Edits to a nanobody directed at TonB

The target was the energy transducer TonB from Chitinophagaceae.

Target sequence: MKKIFTLFLISCSSVLMAQQKDSIVKVPVSQLDSSVLTKVEVEASFPGGENAWNEYIRIAIEKNIKKIMRNKPSVGTCEVQFIVDRDGTITNVEALTLKNSTLAEIFTDAIKKGPRWKPATIDGKPVKAWRRQKVTFRAPD

Starting nanobody, numbered sequentially like the target: QVQLQESGGGLVQAGGSLRLSCAASGSTFNIIQAGWYRQAPGKQREFVAISLFFYTKYAGSVKGRFTISRDNAKNTVYLQMNSLEPEDTAVYYCNVYQVSNEYWGQGTQVTVSA

The two are predicted to dock like this:
Amino acid sequence: MKKIFTLFLISCSSVLMAQQKDSIVKVPVSQLDSSVLTKVEVEASFPGGENAWNEYIRIAIEKNIKKIMRNKPSVGTCEVQFIVDRDGTITNVEALTLKNSTLAEIFTDAIKKGPRWKPATIDGKPVKAWRRQKVTFRAPD
Amino acid sequence: QVQLQESGGGLVQAGGSLRLSCAASGSTFNIIQAGWYRQAPGKQREFVAISLFFYTKYAGSVKGRFTISRDNAKNTVYLQMNSLEPEDTAVYYCNVYQVSNEYWGQGTQVTVSA
């Protein structure tokens, strides 16, 4: 049995796992629709890829740089998490670091107001999954 | 992935000037911040200058003599170095951040003779 790492079991029988590849318990579509995954085969991505993401965030930061710098510079790495739904919509945007900073406010707001993402996939099918992104400010040493 | 190439180093007499360039390739020039660092033989790498859009900061030893700038159309970051002193002799490295990824150049030698 070479791969049963991310499948849900409908009935609680781990022993049933010992079974056929056809014995792999599949998650019903409706149950999969309600789950928010943390591990996927292909991660959700910003439309246009990494370059488009970098430009989008650079513009958002540049527009707000005076505000960011006025309230004591936010220094370090601001990491955020959010959910990308199967249709690419974004929900549950939350800063994990530098909470309550102006940088975190600007970064989370940019994600909330941004375009839909390309959803994560498993076996080529869209799934609802968590995503993380970060922005780093390096103050002079 | 971004690659950085420094140029403009060389030998100059004390009191002279040099302009270092750091050209970015392999990606759109979407940097949030850029900086210059230097390392003299046998010493730790030290901060020289940083640019965060229109905000700049300099090490005390170079303030008033060095100016960081950038030209987005050319994907290039500059360090104008004036009134050079022998103590400025070092390998100079550029450094950039795009959103979260950090990149370093290979370095360019600056030698200031008395």
């Amino acid at each position: 049995m070479k791969k049963i790492f991310t499948l849900f079991l409908i009935s609680c029988s781990s022993v049933l796992m010992a079974q056929q590849k056809d014995s792999i318990v599949k998650v019903p579509v409706s149950q999969l629709d309600s789950s928010v995954l943390t591990k996927v085969e292909v991660e959700a991505s910003f439309p246009g890829g990494e370059n488009a993401w970098n430009e989008y965030i650079r513009i958002a930061i540049e527009k707000n740089i005076k505000k960011i710098m006025r309230n004591k510079p936010s220094v370090g790495t601001c990491e955020v998490q959010f959910i990308v739904d199967r249709d690419g919509t974004i929900t549950n945007v939350e800063a994990l670091t530098l909470k309550n900073s102006t940088l975190a406010e600007i970064f989370t707001d940019a994600i909330k107001k941004g375009p839909r993402w390309k959803p994560a996939t498993i076996d080529g099918k869209p799934v609802k999954a968590w995503r993380r992104q970060k922005v780093t400010f390096r103050a002079p040493d | 992935q971004v690659q950085l190439q420094e140029s403009g180093g060389g030998l100059v007499q004390a009191g002279g000037s040099l302009r270092l360039s750091c050209a970015a390739s392999g990606s759109t020039f979407n940097i949030i911040q850029a900086g210059w660092y230097r390392q003299a033989p046998g010493k730790q790498r030290e901060f020289v200058a940083i640019s965060l859009f229109f905000y700049t900061k300099y090490a005390g030893s170079v303030k008033g003599r060095f100016t960081i700038s950038r030209d987005n159309a050319k994907n290039t970051v500059y360090l104008q170095m004036n009134s050079l002193e022998p103590e400025d002799t070092a390998v100079y490295y550029c450094n950039v951040y795009q959103v979260s990824n950090e990149y370093w150049g290979q370095g360019t030698q600056v030698t200031v003779s008395a």

All structures and outcomes described here were computed, and none was measured experimentally.

Trial 1 changed the binder's tyrosine 97 to lysine in CDR3. The tyrosine lay against target Thr136 and Arg138 and hydrogen-bonded to the arginine. The predicted outcome was a large loss of binding, and the starting design remained the baseline. The variant could not be placed reliably on the target, so its contacts were unknown. A positive charge beside Arg138 may have been repelled.

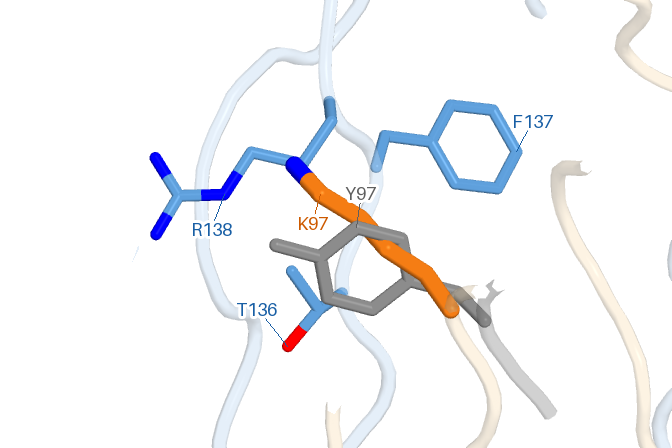
Tyrosine 97 to lysine, overlaid on the earlier design's pose near target Thr136, Phe137 and Arg138, with the old side chain gray, the new one orange and target residues blue. Throughout, dashed lines are the polar contacts of just the one model drawn; the text goes by what most predictions agree on, which may be fewer bonds.

Trial 2 changed isoleucine 32 to leucine in CDR1, where the isoleucine touched target Arg58 and Phe137. The binder ended up with about the same predicted binding, and the edit was not kept. Leucine still met Phe137 but exchanged Arg58 for Ile61, while binder Tyr37 and Gln98 reached target Arg138 and Asn54, respectively. The site appeared to accept either hydrophobic shape.

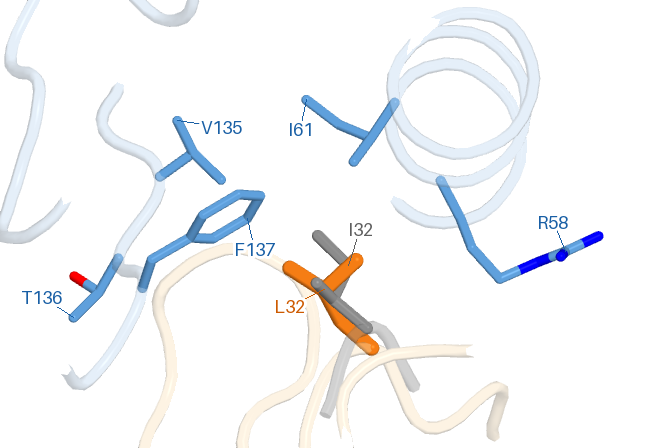
Isoleucine 32 to leucine, with target Arg58, Ile61 and Phe137.

Trial 3 changed phenylalanine 53 to tyrosine in CDR2. The original ring rested on a target helix at Arg58, Ile61, Glu62 and Ile65. This edit disfavored binding in the model and was dropped. Tyrosine kept those neighbors and added a hydrogen bond to the Arg58 backbone, but binder Leu52 lost target Met69. Accommodating the hydroxyl may have shifted the loop at a cost the new bond did not repay.

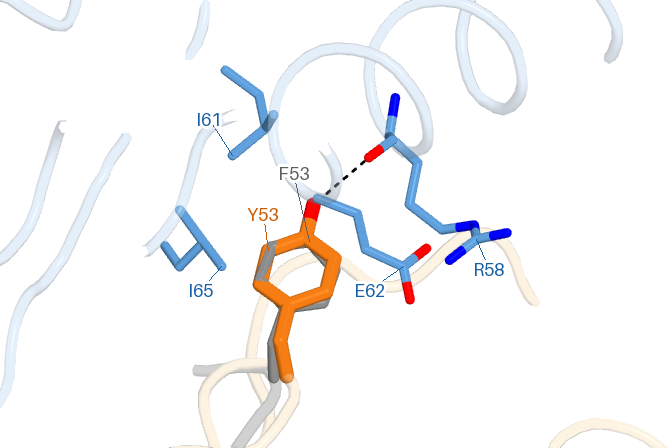
Phenylalanine 53 to tyrosine, with target Arg58, Ile61, Glu62 and Ile65.

Trial 4 changed asparagine 30 to methionine in CDR1. The asparagine hydrogen-bonded to the backbone of target Asn51 and touched Asn54 and Glu55. The computed outcome was a loss of binding, leaving the baseline unchanged. Methionine lay against Glu55 and Arg58 without the hydrogen bond. A long nonpolar side chain was probably a poor match for this polar stretch of helix.

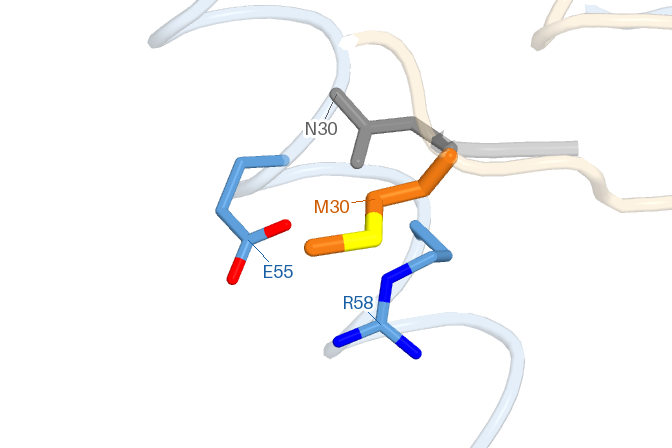
Asparagine 30 to methionine, with the old binder overlaid on the new pose beside target Glu55 and Arg58.

Trial 5 changed phenylalanine 53 to leucine, removing the ring that spanned target Arg58, Ile61, Glu62 and Ile65. The binder was predicted to bind far worse, and the edit was discarded. Leucine reached only Glu62 and Ile65, and binder Leu52 again lost target Met69. The smaller side chain apparently left part of the helix uncovered and offered no polar bonds in exchange.

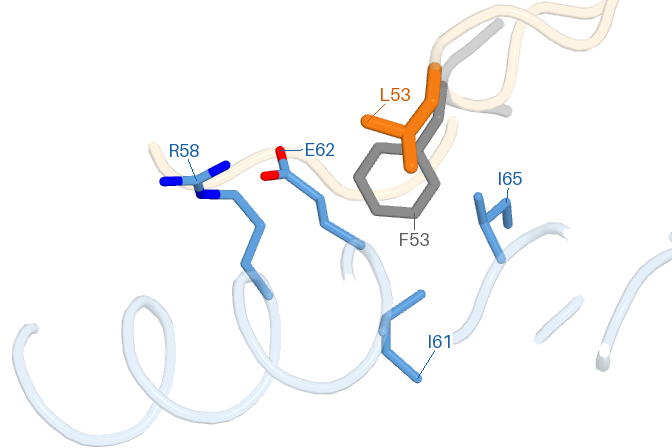
Phenylalanine 53 to leucine, with target Arg58, Ile61, Glu62 and Ile65.

Trial 6 changed tyrosine 97 to glutamine, replacing the ring that contacted target Thr136 and hydrogen-bonded to Arg138. The edit favored binding in the prediction, and this variant became the baseline. Glutamine retained only the contact with Thr136, so the contacts did not explain the gain. Possibly a neutral, slimmer residue left Arg138 more room without the repulsion expected from lysine.

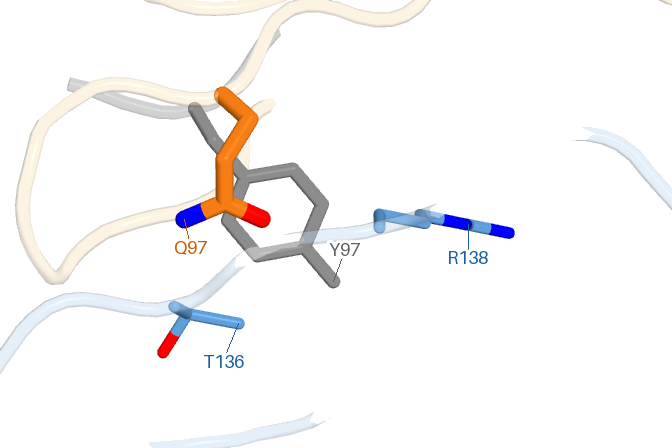
Tyrosine 97 to glutamine, with target Thr136 and Arg138.

Trial 7, made on the Gln97 baseline, changed tyrosine 55 to leucine in CDR2. The tyrosine covered target Ile65 and Met69. The modelled outcome was weaker binding, so tyrosine stayed. Leucine held on to Met69 but lost Ile65, suggesting that a broad ring was better able to bridge these hydrophobic residues.

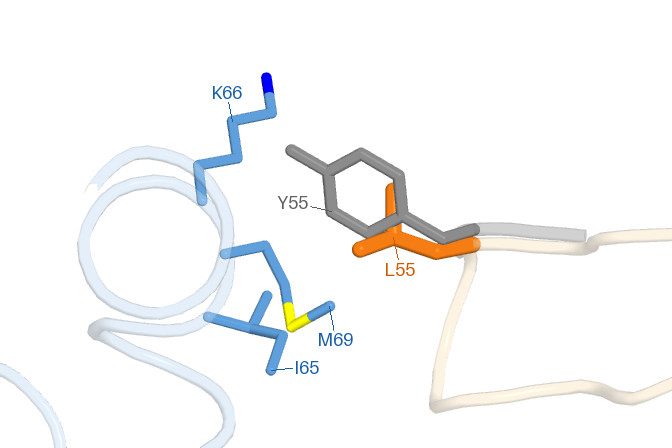
Tyrosine 55 to leucine, with target Ile65, Lys66 and Met69.

Trial 8 changed valine 99 to threonine in CDR3. The valine nestled among target Asn54, Ile57 and Val135, and its backbone hydrogen-bonded to that of Thr136. The binder ended up with poorer predicted binding, and the edit was rejected. Threonine preserved the backbone pairing and the contacts with Ile57 and Val135, and formed a hydrogen bond to Asn54; elsewhere, binder Phe47 lost target Pro140. Because the side chains were similar in shape, the likely cost was placing a hydroxyl in a largely hydrophobic recess.

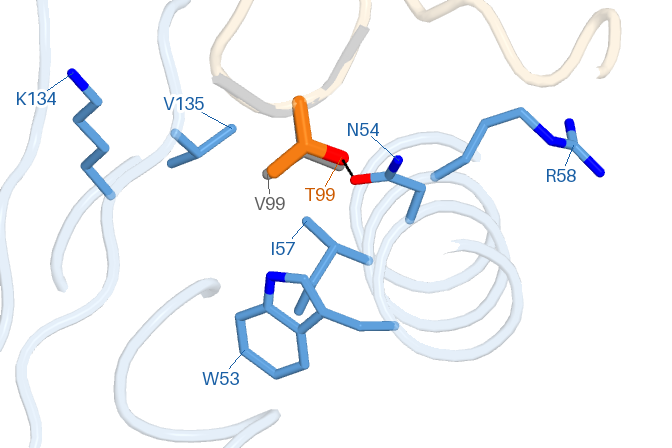
Valine 99 to threonine, with target Asn54, Ile57 and Val135.

Trial 9 changed phenylalanine 53 to glutamine, at the position facing target Arg58, Ile61, Glu62 and Ile65. The edit had a neutral influence on computed binding and was not adopted. Glutamine hydrogen-bonded to Arg58 and, through its backbone, to Glu62, and binder Asn30 gained a bond to target Glu55. Meanwhile, binder Leu52 and Phe54 lost target Met69 and Ile65, respectively. The new polar bonds seemed to offset the lost hydrophobic contact.

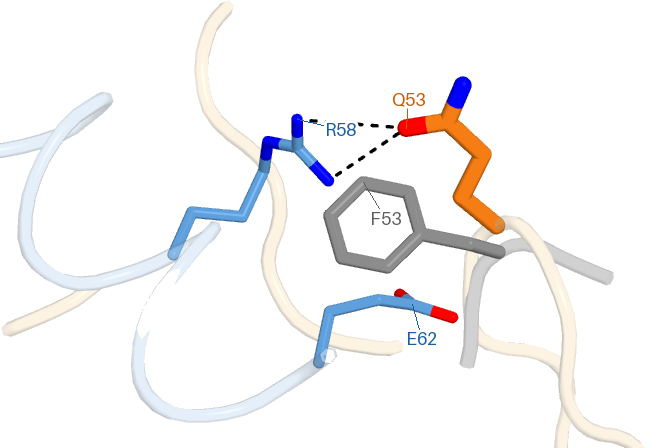
Phenylalanine 53 to glutamine, with the old binder overlaid on the new pose beside target Arg58 and Glu62.

Trial 10 changed leucine 52 to serine in CDR2. The leucine sat among target Ile65, Met69 and Phe137, where the helix met a loop. The predicted outcome was a sharp fall in binding, and the baseline stood. Serine made no lasting contact, and binder Phe54 and Tyr55 lost target Lys66 and Ile65, respectively. New hydrogen bonds from CDR1 did not compensate, probably because a hydrophobic anchor for CDR2 had been removed.

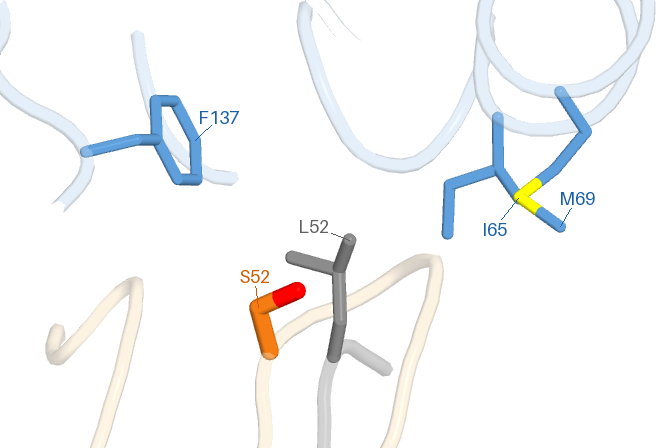
Leucine 52 to serine, with target Ile65, Met69 and Phe137.

Trial 11 changed threonine 28 to serine in CDR1, where the threonine touched target Asn51. The binder was predicted to bind about as well as before, and the edit was not retained. Serine only grazed Asn51, while binder Asn30 gained a hydrogen bond to target Arg58. The threonine's methyl group appeared to contribute little.

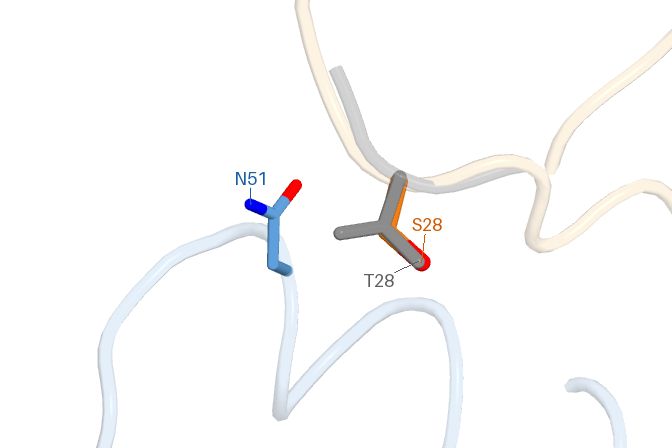
Threonine 28 to serine, with target Asn51.

Trial 12 changed tyrosine 55 to valine, shortening the side chain that lay over target Ile65 and Met69. The edit disfavored predicted binding and was set aside. Valine had no stable contact with the target, and binder Leu52 lost Met69 as well. Although hydrophobic, valine was probably too short to reach the helix.

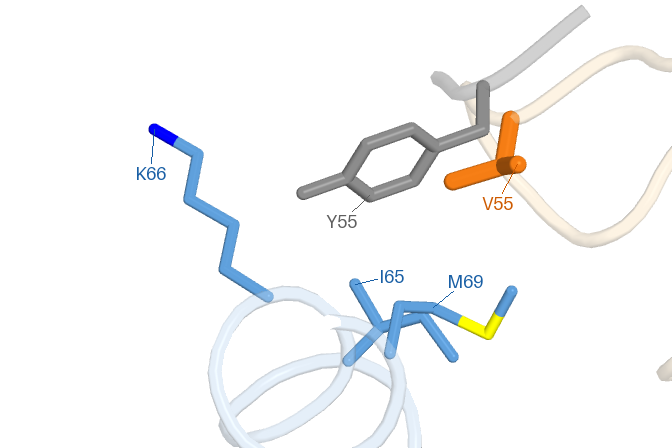
Tyrosine 55 to valine, with target Ile65, Lys66 and Met69.

Trial 13 changed isoleucine 50 to proline in CDR2. The isoleucine leaned on target Pro140. The computed outcome was a loss of binding, so isoleucine was kept. The new proline scarcely met Pro140, binder Phe47 lost that residue, and binder Leu52 lost target Met69. Proline's short reach and constrained backbone may have disturbed the surrounding surface.

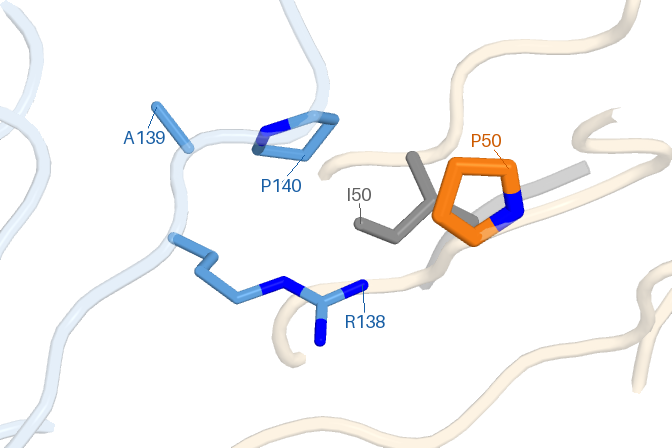
Isoleucine 50 to proline, with target Arg138, Ala139 and Pro140.

Trial 14 changed asparagine 30 to arginine, replacing the residue that bonded to the backbone of target Asn51 and touched Asn54 and Glu55. The binder ended up binding worse in the model, and the baseline was unchanged. Arginine formed a salt bridge with Glu55 but gave up Asn51 and Asn54, and binder Ser100 lost target Lys134. As with methionine, a long side chain seemed to fit poorly, even with a complementary charge.

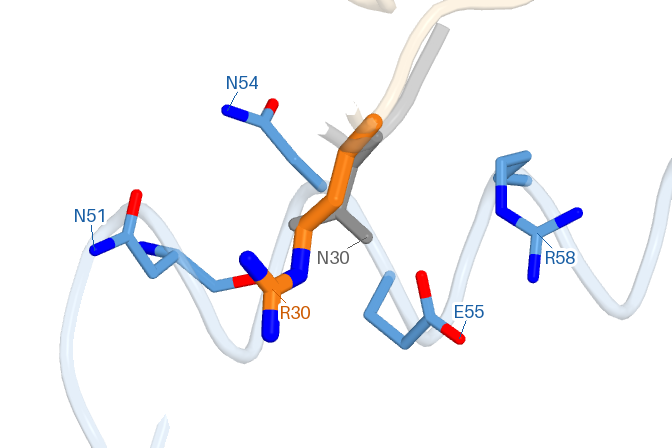
Asparagine 30 to arginine, with target Asn51, Asn54, Glu55 and Arg58.

Trial 15 changed phenylalanine 53 to arginine, again at the ring lying across target Arg58, Ile61, Glu62 and Ile65. The edit was predicted to disfavor binding and was not carried forward. The new arginine formed a salt bridge with Glu62 but came close to the like charge of Arg58 and lost Ile61 and Ile65. Repulsion and reduced hydrophobic contact probably outweighed the bridge and the hydrogen bonds gained by CDR3.

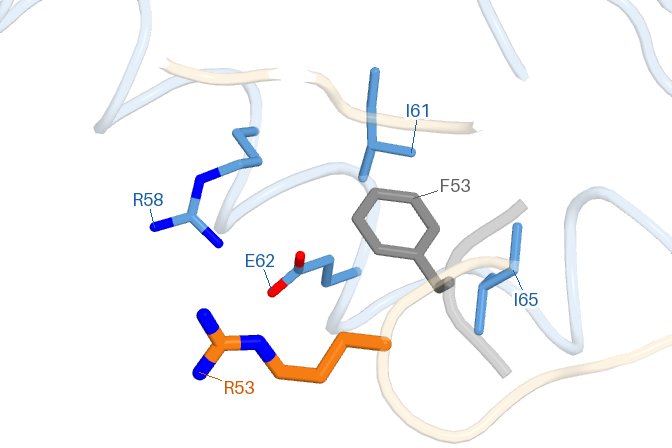
Phenylalanine 53 to arginine, with target Arg58, Ile61, Glu62 and Ile65.

Trial 16 changed tyrosine 55 to threonine, exchanging the ring over target Ile65 and Met69 for a small polar group. The modelled outcome was reduced binding, and the edit was dropped. Threonine made no persistent contact, and binder Ile50 lost target Pro140. Together with leucine and valine, this result suggested that the position depended on the ring's reach and breadth.

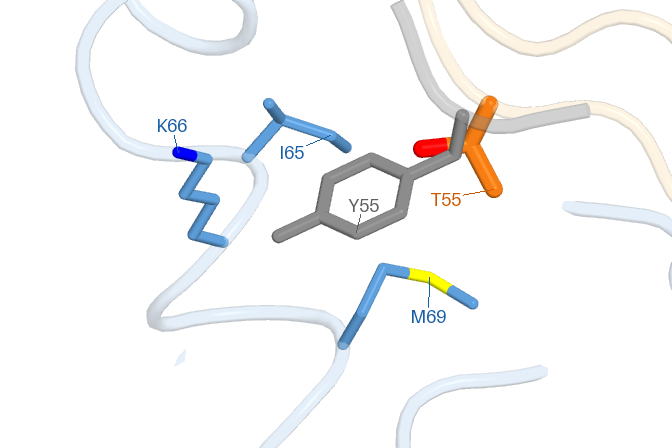
Tyrosine 55 to threonine, with target Ile65, Lys66 and Met69.

Trial 17 changed asparagine 30 to glycine, removing the side chain that met target Asn51, Asn54 and Glu55. The binder ended up with better predicted binding, and this variant became the baseline. The glycine backbone hydrogen-bonded to Glu55, binder Phe29 settled against target Asn51 and Glu55, and binder Asn95 gained a bond to target Arg138. Glycine's small size and flexibility probably let CDR1 fit the helix in a way that methionine and arginine could not.

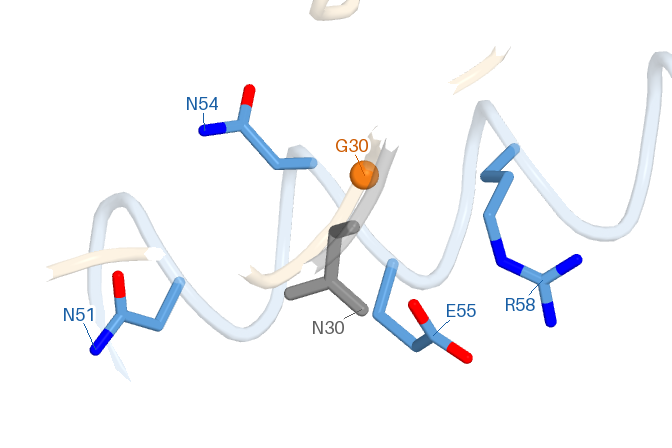
Asparagine 30 to glycine, with target Asn51, Asn54, Glu55 and Arg58.

Trial 18, made on the baseline carrying Gly30 and Gln97, changed leucine 52 to isoleucine. The leucine contacted target Ile65, Met69 and Phe137. The edit favored computed binding and was kept. Isoleucine had the same neighbors, while binder Gln33 gained target Phe137 and binder Lys57 stopped resting against target Pro140. The contacts alone did not explain the improvement, although the different branching may have filled the hydrophobic site more snugly.

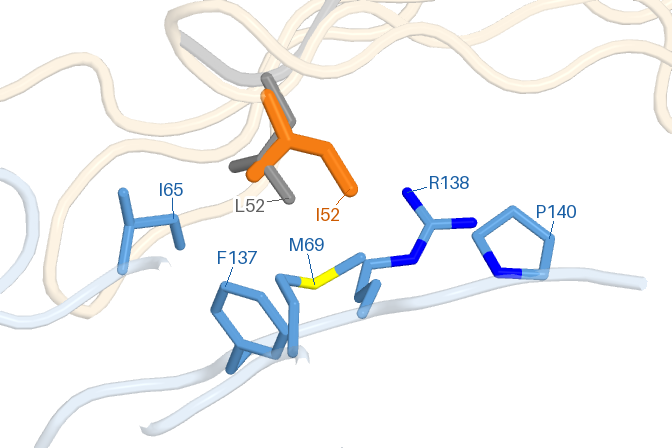
Leucine 52 to isoleucine, with target Ile65, Met69 and Phe137.

The best design combined tyrosine 97 to glutamine, asparagine 30 to glycine and leucine 52 to isoleucine. It was predicted to bind far better than the starting nanobody, and its interface was modelled with confidence.

Final sequence: QVQLQESGGGLVQAGGSLRLSCAASGSTFGIIQAGWYRQAPGKQREFVAISIFFYTKYAGSVKGRFTISRDNAKNTVYLQMNSLEPEDTAVYYCNVQQVSNEYWGQGTQVTVSA

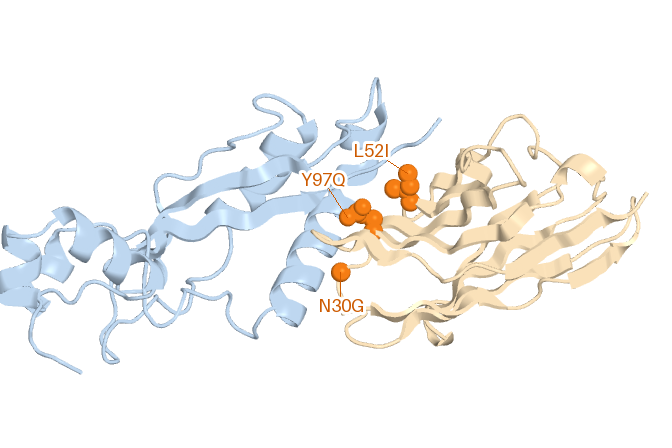
The whole final complex, with the target pale blue, the binder pale orange and side chains differing from the start as orange spheres.

Overall, the predictions favored hydrophobic coverage of target Ile65, Met69 and Phe137. This called for a branched hydrophobic residue at binder position 52, preferably isoleucine, and a broad ring such as tyrosine at 55. Position 53 did best with phenylalanine, or with glutamine bonding to target Arg58 and Glu62. Binder Val99 suited the recess at target Ile57 and Val135 while pairing with the Thr136 backbone, and binder Ile50 and Phe47 covered target Pro140.

At the polar sites, the predictions favored glycine at binder position 30 and neutral glutamine at 97. Target Arg138 was engaged in the best design by hydrogen bonds from binder Gln33, Tyr37 and Asn95 and a salt bridge from Glu102, although none of these positions was edited. The predictions argued against positive charges at binder positions 53 and 97, tyrosine or leucine at 53, long side chains at 30, small ones at 52 and 55, proline at 50 and a hydroxyl at 99. An added hydrogen bond or salt bridge was not enough to improve predicted binding when it came at the expense of hydrophobic fit.